Scientist: The target is a predicted transcriptional regulator from Bacillales, possibly just one domain of it: MKILVKDLKQLNRLLVLNGYSKRSFGLVLDVSATTMSQICNGKRNPSPKVAKLICDELAVSFDDVFEVVTK

The starting binder is an antibody Fv, with each chain numbered sequentially: VH: QVQLVQSGAEVKKPGASVKVSCKASGYTSTNYFMHWVRQAPGQGLEWMGEILLENDETNYNEKFNTRVTMTRDTSTSTVYMELSSLRSEDTAVYYCVLIRIPPRREPSFYWGQGTTVTVSS VL: DIQLTQSPSFLSASVGDRVTITCSASTSLKHLEWYQQKPGKAPKLLIYTISNLASGVPSRFSGSGSGTEFTLTISSLQPEDFATYYCHQSLIIPSTFGQGTKLEIK

Computed backbone of the complex, before any changes:
């Protein structure tokens, strides 16, 4: 079971709209700048905890940004 | 204080293009989006797309994606919206809107005065 | 795309009345704006983030709701409140508006 960012462009747009850099967003969520950059570039799948923190901070629903895929 | 001033009214024939300008002043941040929203006579508001003032990245409403182009001239702080292959149903007032929506603060929505575009044969 | 449906599309009321306009979203939203638009003018922000009153807006305006259902309320209608009202979401592309509610004074 994996959580994918279904629309990377939308996620990155939401960060900018809310006044965050990847680094400053990571600081707010207690997530390293490297991990946040990898998530925002599609190189890392977020954990369920990190996905929830992202949604809560950006005030969006899980399905707006993420999808669950099974293997 | 933020001010948005749009170019003047335009009358066009079907098949032509229109380029509306929006000059923005009084803001100090580049993390704003400029949206374009139109309103046909007697109709509601319709989002056309956006351009990020930081890097000129654009997102267009699928309805217009092949006909709309948004560009920016940083030296004059002016954003342009060009709509090609005009039809009579493109007759509307076109607004530029400067937007930033911080998570826990009042969002910034600054509207231009509107530009009337009339498309008639 | 997030669809916003307002109800009613048209409303006639008297000065002093309490007026309620609803907005139904096709998905759960945590942000929603309300705008007032008078003829020949650009829309004016009334409410942001569902329930927060924008700066300079009279306190007779209020917003509420959660999930997919949201309301704008005018507690005591004034003559200057004759306008068209729109709900709006701007966080998820494409940004979308409700179809509008025209409020007319009897």
């Amino acid at each position: 079971m994996k959580i994918l960012v279904k629309d990377l462009k939308q996620l990155n747009r939401l960060l900018v709209l809310n006044g965050y850099s990847k680094r400053s967003f990571g600081l707010v969520l207690d997530v390293s700048a490297t991990t946040m950059s990898q998530i925002c570039n599609g190189k890392r799948n977020p954990s369920p905890k990190v996905a929830k923190l992202i949604c809560d901070e950006l005030a969006v629903s899980f399905d707006d940004v993420f999808e669950v895929v099974t293997k | 204080q933020v001010q948005l001033v749009q170019s003047g009214a335009e009358v066009k024939k079907p098949g032509a293009s229109v380029k509306v300008s929006c000059k923005a002043s009084g803001y100090t941040s580049t993390n704003y989006f400029m949206h374009w929203v139109r309103q046909a006579p007697g109709q509601g508001l319709e989002w056309m797309g956006e351009i990020l003032l930081e890097n000129d990245e654009t997102n267009y409403n699928e309805k217009f994606n092949t006909r709309v182009t948004m560009t920016r001239d940083t030296s004059t702080s002016t954003v342009y919206m060009e709509l090609s292959s005009l039809r009579s149903e493109d007759t509307a007032v076109y607004y530029c809107v400067l937007i930033r929506i911080p998570p826990r603060r009042e969002p910034s929505f600054y509207w231009g005065q509107g530009t009337t575009v009339t498309v008639s044969s | 795309d997030i669809q916003l449906t307002q109800s009613p599309s048209f409303l006639s009321a008297s000065v002093g009345d309490r007026v309620t306009i609803t907005c139904s979203a096709s998905t759960s939203l945590k942000h929603l704006e309300w705008y007032q638009q008078k003829p020949g003018k650009a829309p004016k922000l009334l409410i942001y983030t569902i329930s927060n009153l924008a700066s300079g807006v009279p306190s007779r305006f209020s917003g509420s709701g959660s999930g997919t259902e949201f309301t704008l309320t005018i507690s005591s209608l004034q003559p200057e409140d004759f306008a068209t009202y729109y709900c709006h979401q701007s966080l998820i592309i494409p940004s979308t508006f409700g179809q509008g509610t025209k409020l007319e004074i009897k």

Where do they meet?

Colleague: Around the target's helical stretch from K9 to N18, and a patch from D56 to D64. All structures and binding outcomes here are computed, not measured.

Scientist: If we swap in light I93Y, does the binder hold the target any differently?

Colleague: Yes, it's predicted to hold on better, and becomes the running best. This CDR-L3 position already lies against target Q10 and R13, with a backbone hydrogen bond to Q10. Tyrosine keeps all that and adds a hydrogen bond to D7, which may contribute.

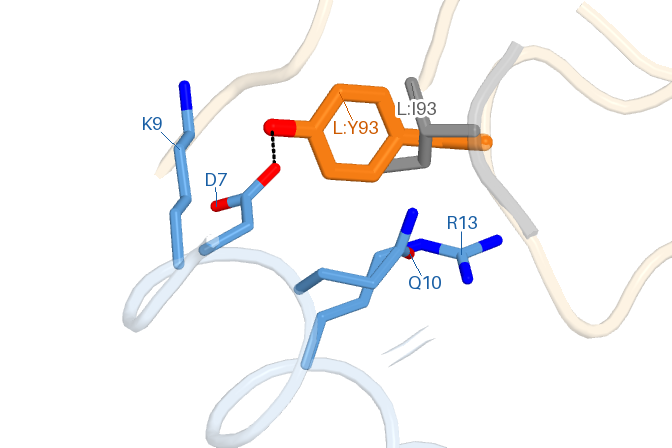
Light I93Y beside target D7, K9, Q10 and R13, with the old side chain gray, the new one orange and target residues blue. Throughout, dashed lines are the polar contacts of just the one model drawn; the text goes by what most predictions agree on, which may be fewer bonds.

Scientist: Does heavy N31M make this a weaker binder?

Colleague: Yes, weaker in the prediction. In CDR-H1, methionine rests against target V16 and G19, which asparagine only grazes. Light K30 loses its salt bridge to target D56, but the contacts don't clearly explain the decline.

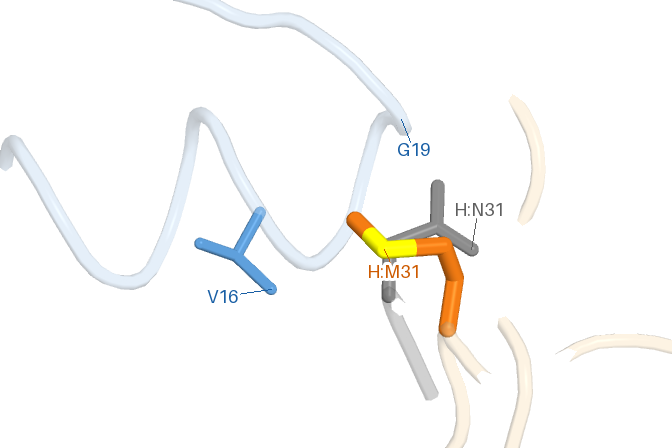
Heavy N31M beside target V16 and G19.

Scientist: Would light L91F hurt how it sticks?

Colleague: No, likely no real effect, so leucine stays. Phenylalanine keeps the backbone hydrogen bond to target R13 and touches L17 as well as L14, apparently without net benefit.

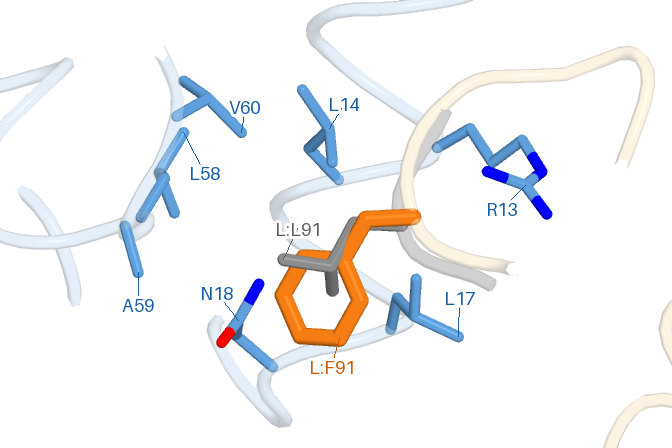
Light L91F near target R13, L14 and L17.

Scientist: How does a design with heavy F33L, heavy P103E and light Y93G compare with the running best?

Colleague: Its predicted affinity falls short. Heavy L33 keeps the ring's partners, target R13, V16 and L17. Heavy E103 trades contact with N18 and Y20 for a backbone hydrogen bond to N18. Light G93 retains only its backbone bond to Q10, and salt bridges to D56 and E57 disappear. The blame can't be apportioned from this design.

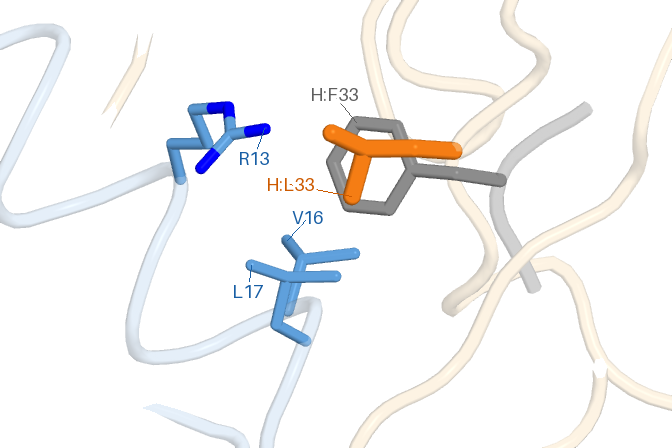
Heavy F33L beside target R13, V16 and L17.

Scientist: What does light I92V do to binding strength?

Colleague: Predicted strength decreases. Isoleucine touches target Q10, L14, V60 and D64, while valine reaches only D64. One carbon shorter, it probably leaves a partly hydrophobic patch underfilled.

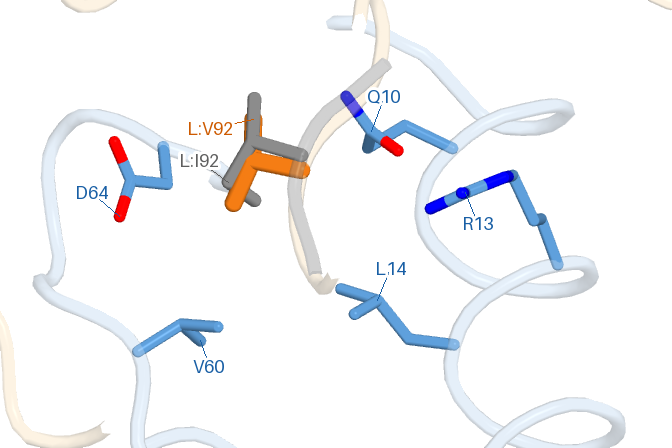
Light I92V near target Q10, L14, V60 and D64.

Scientist: After light Y93G alone, how well does it bind?

Colleague: Probably less well. The hydrogen bond to target D7 and the ring's contacts with Q10 and R13 vanish, and the backbone bond shifts from Q10 to R13. Glycine may also loosen the loop.

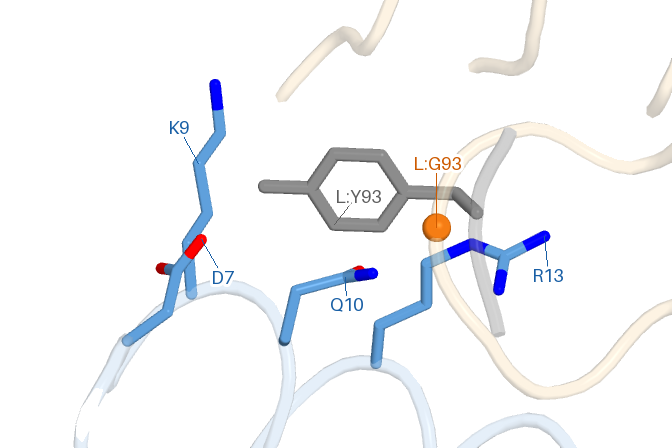
Light Y93G near target D7, Q10 and R13.

Scientist: With light Y93D, does it hold on any differently?

Colleague: Yes, its predicted hold is far weaker. No reliable bound arrangement emerges, so the new contacts are unknown. Plausibly, aspartate is too small to replace the ring and is repelled by target D7.

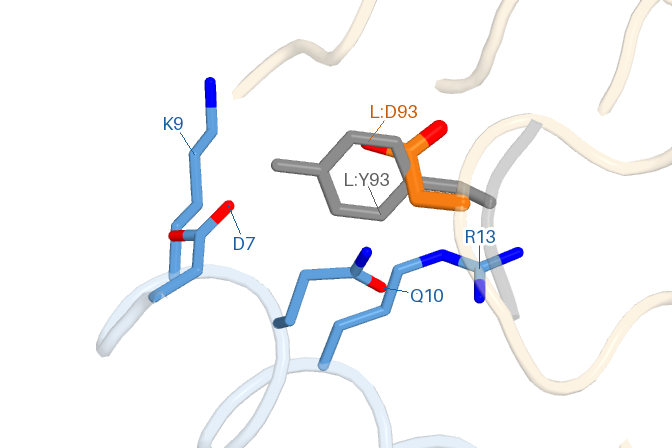
Light Y93D with target D7, K9, Q10 and R13.

Scientist: Does heavy R104N weaken it?

Colleague: No, predicted binding is about unchanged, and arginine stays. Asparagine gives up this CDR-H3 salt bridge to target E57 and finds no lasting partner, suggesting the bridge is dispensable.

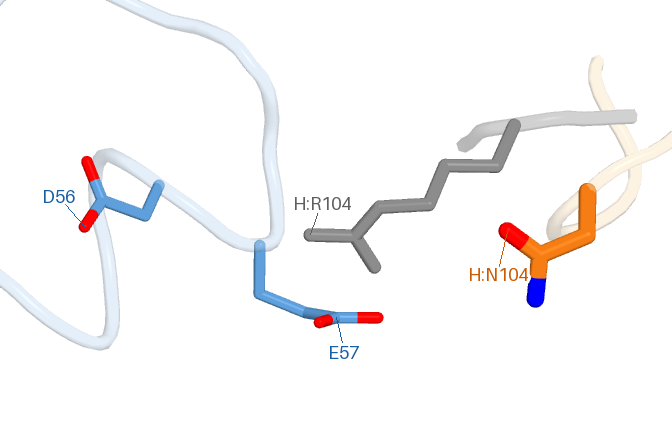
Heavy R104N near target D56 and E57.

Scientist: Would light L91V hurt?

Colleague: No, it should help, and it joins the running best. Valine keeps the backbone bond to target R13 but loses contact with L14, so the contacts don't explain the gain. The light K30 bridge to target D56 also goes, and so seems inessential.

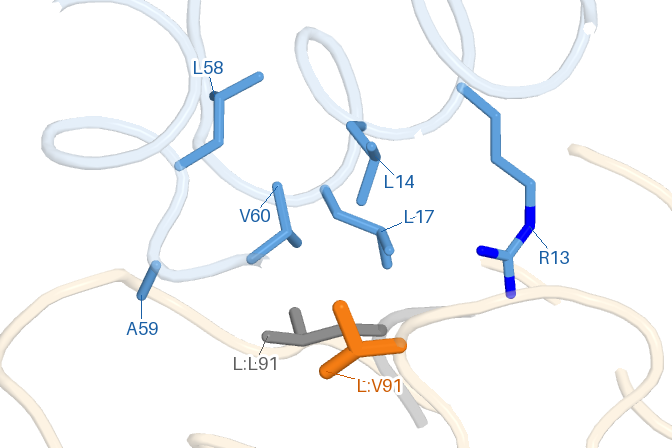
Light L91V near target R13, L14 and L17.

Scientist: How does light Y93F compare with this running best?

Colleague: It falls far short in predicted affinity. Tyrosine bonds to target D7 and Q10 and lies against K9, Q10 and R13; phenylalanine keeps only R13. That is more disruption than a missing hydroxyl readily explains.

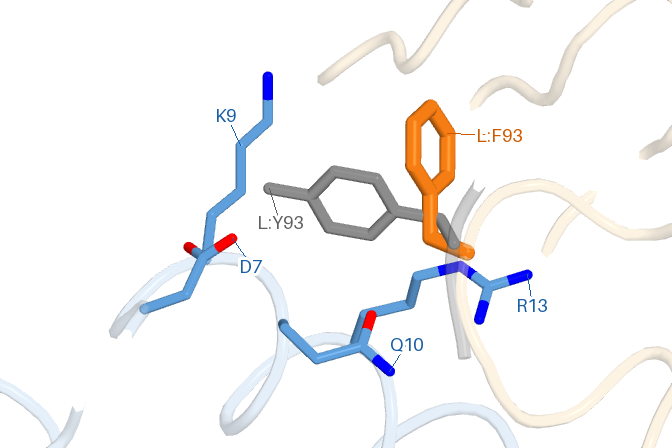
Light Y93F beside target D7, K9, Q10 and R13.

Scientist: What is the impact of light L29K?

Colleague: Computed binding strength increases, making this the running best. Leucine at this CDR-L1 position has no consistent partner, whereas lysine forms a salt bridge with target D64. A long, positive side chain seems to suit that acidic edge.

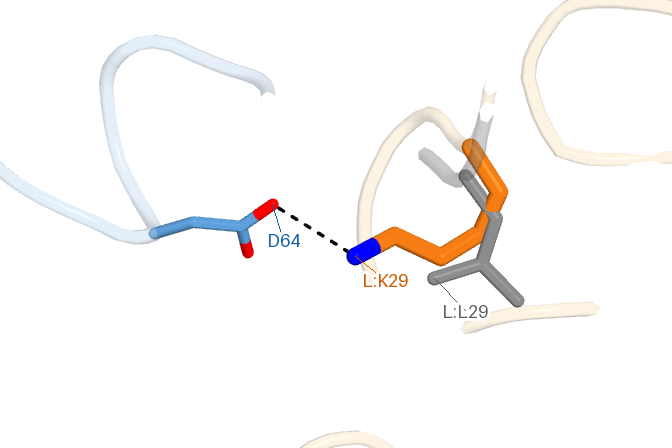
Light L29K beside target D64.

Scientist: After heavy E57Q, light S90D and light V91K together, how well does it bind?

Colleague: Probably less well. Heavy Q57 loses touch with target K9. Light D90 adds a salt bridge to R13, and light K91 touches L14 and V60 while hydrogen bonding to N18 and the L58 backbone. Light I92 loses L14. Burying new charges may cost more than their bonds repay, but no swap is isolated.

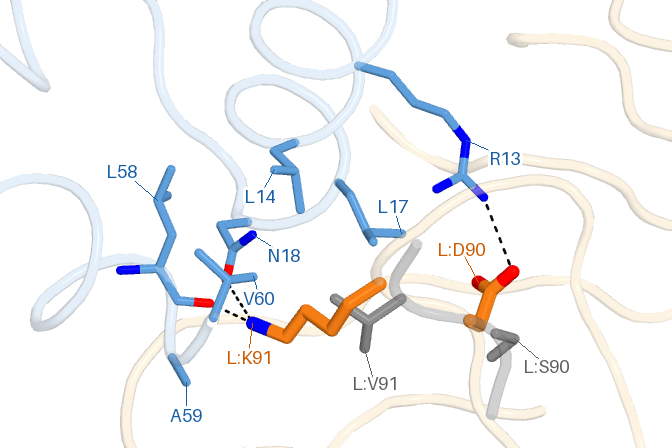
Light V91K and S90D near target R13, L14, N18, L58 and V60.

Scientist: With light K29 in place, does light Y93F change the hold?

Colleague: Not really; it's predicted to be about the same, and tyrosine stays. Phenylalanine loses the bond to target D7, but now lies against K9, Q10 and R13 and keeps the backbone bond to Q10. The hydroxyl's value seems to depend on context; perhaps light K29 steadies the interface.

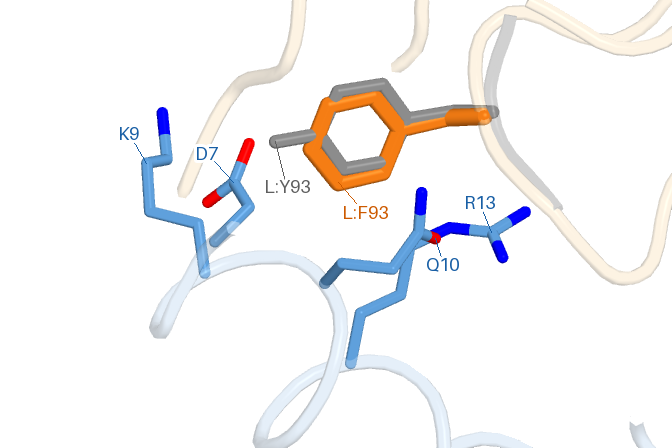
Light Y93F near target D7, K9, Q10 and R13.

Scientist: Do heavy F33L, light T27D and light S28K make a weaker binder?

Colleague: Yes, the prediction is weaker. Heavy L33 keeps target L17 but loses R13. Light D27 loses threonine's hydrogen bond to target D64 and brings a like charge near it. Light 28 only skims S61 and D64 either way. Either loss could matter.

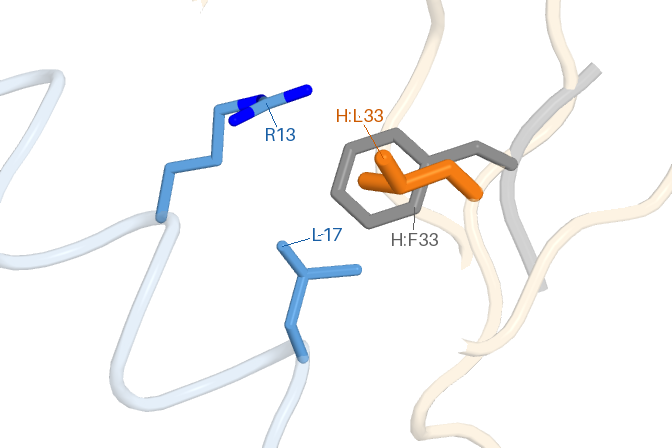
Heavy F33L beside target R13 and L17.

Scientist: Would heavy P102I, heavy P103H and light S28D hurt?

Colleague: No, they should help, and all enter the running best. Heavy I102 meets target N18, where proline had no steady contact. Heavy H103 goes from leaning on N18 to a backbone hydrogen bond with it, and touches A59. Light D28 stays peripheral. Heavy N31 gains a bond to the target V16 backbone, and heavy R104 bridges to target E57 again. Replacing the prolines may let CDR-H3 settle, though the credit can't be divided.

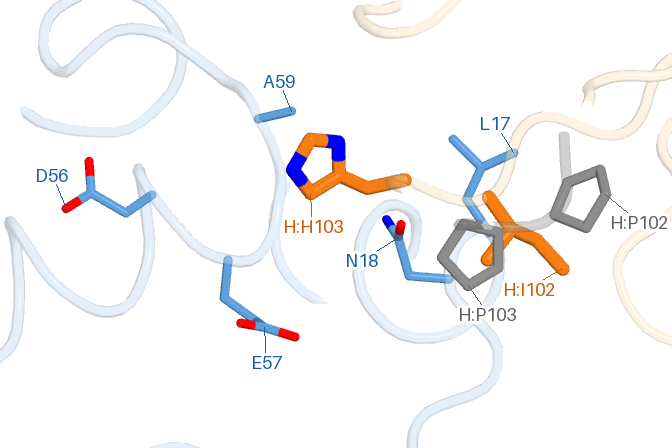
Heavy P103H and P102I near target N18, E57 and A59.

Scientist: How does heavy I101V compare with the running best?

Colleague: It matches closely in predicted affinity, so isoleucine stays. Valine sits against target L17, while isoleucine only brushes L17 and N18; either seems adequate.

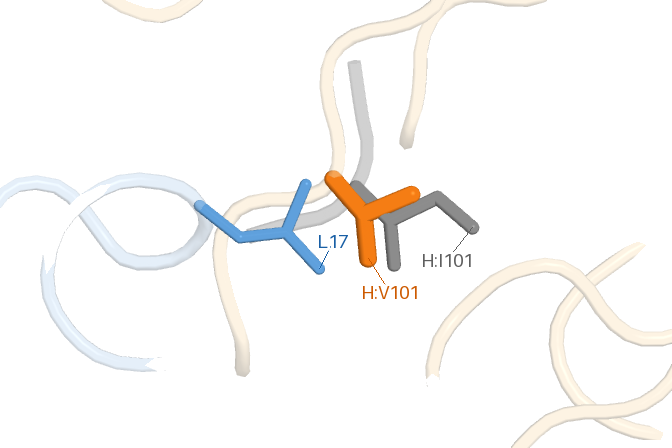
Heavy I101V beside target L17.

Scientist: Which design is best overall?

Colleague: The one carrying heavy P102I and P103H with light S28D, L29K, L91V and I93Y. It is predicted to bind far better than the start, with a confidently modelled interface: VH: QVQLVQSGAEVKKPGASVKVSCKASGYTSTNYFMHWVRQAPGQGLEWMGEILLENDETNYNEKFNTRVTMTRDTSTSTVYMELSSLRSEDTAVYYCVLIRIIHRREPSFYWGQGTTVTVSS VL: DIQLTQSPSFLSASVGDRVTITCSASTDKKHLEWYQQKPGKAPKLLIYTISNLASGVPSRFSGSGSGTEFTLTISSLQPEDFATYYCHQSVIYPSTFGQGTKLEIK

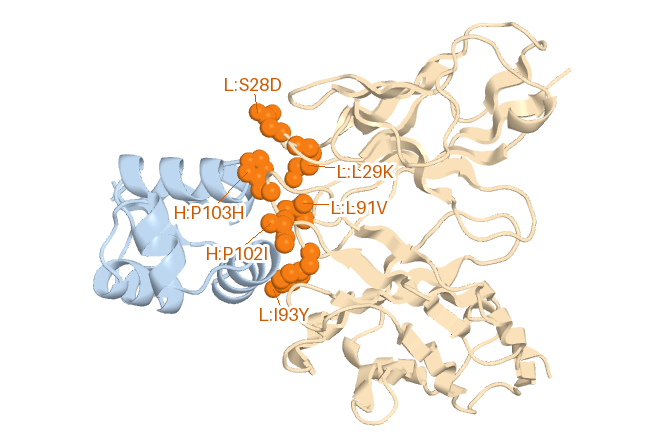
The final complex, with the target pale blue, the binder pale orange and side chains that differ from the start as orange spheres.

Scientist: So what does this target want?

Colleague: The predictions favor a close fit around target R13, which meets the ring of heavy F33, a salt bridge from heavy E50, and the backbones of light 90 and 91. In CDR-L3, they favor valine over larger hydrophobes at 91, isoleucine at 92 to reach target L14 and V60, and an aromatic at 93, most dependably tyrosine. Target D64 suits lysine at light 29, with light T27 supplying a hydrogen bond. Heavy I102 and H103 cover target N18, though their support comes only from a combined design.

They disfavor glycine or aspartate at light 93, shortening light 92, and methionine at heavy 31. Charges at light 90 and 91 and leucine at heavy 33 are suspect, but appear only alongside other swaps. Salt bridges to target D56 and E57 look optional, and extra contacts alone don't ensure better predicted binding.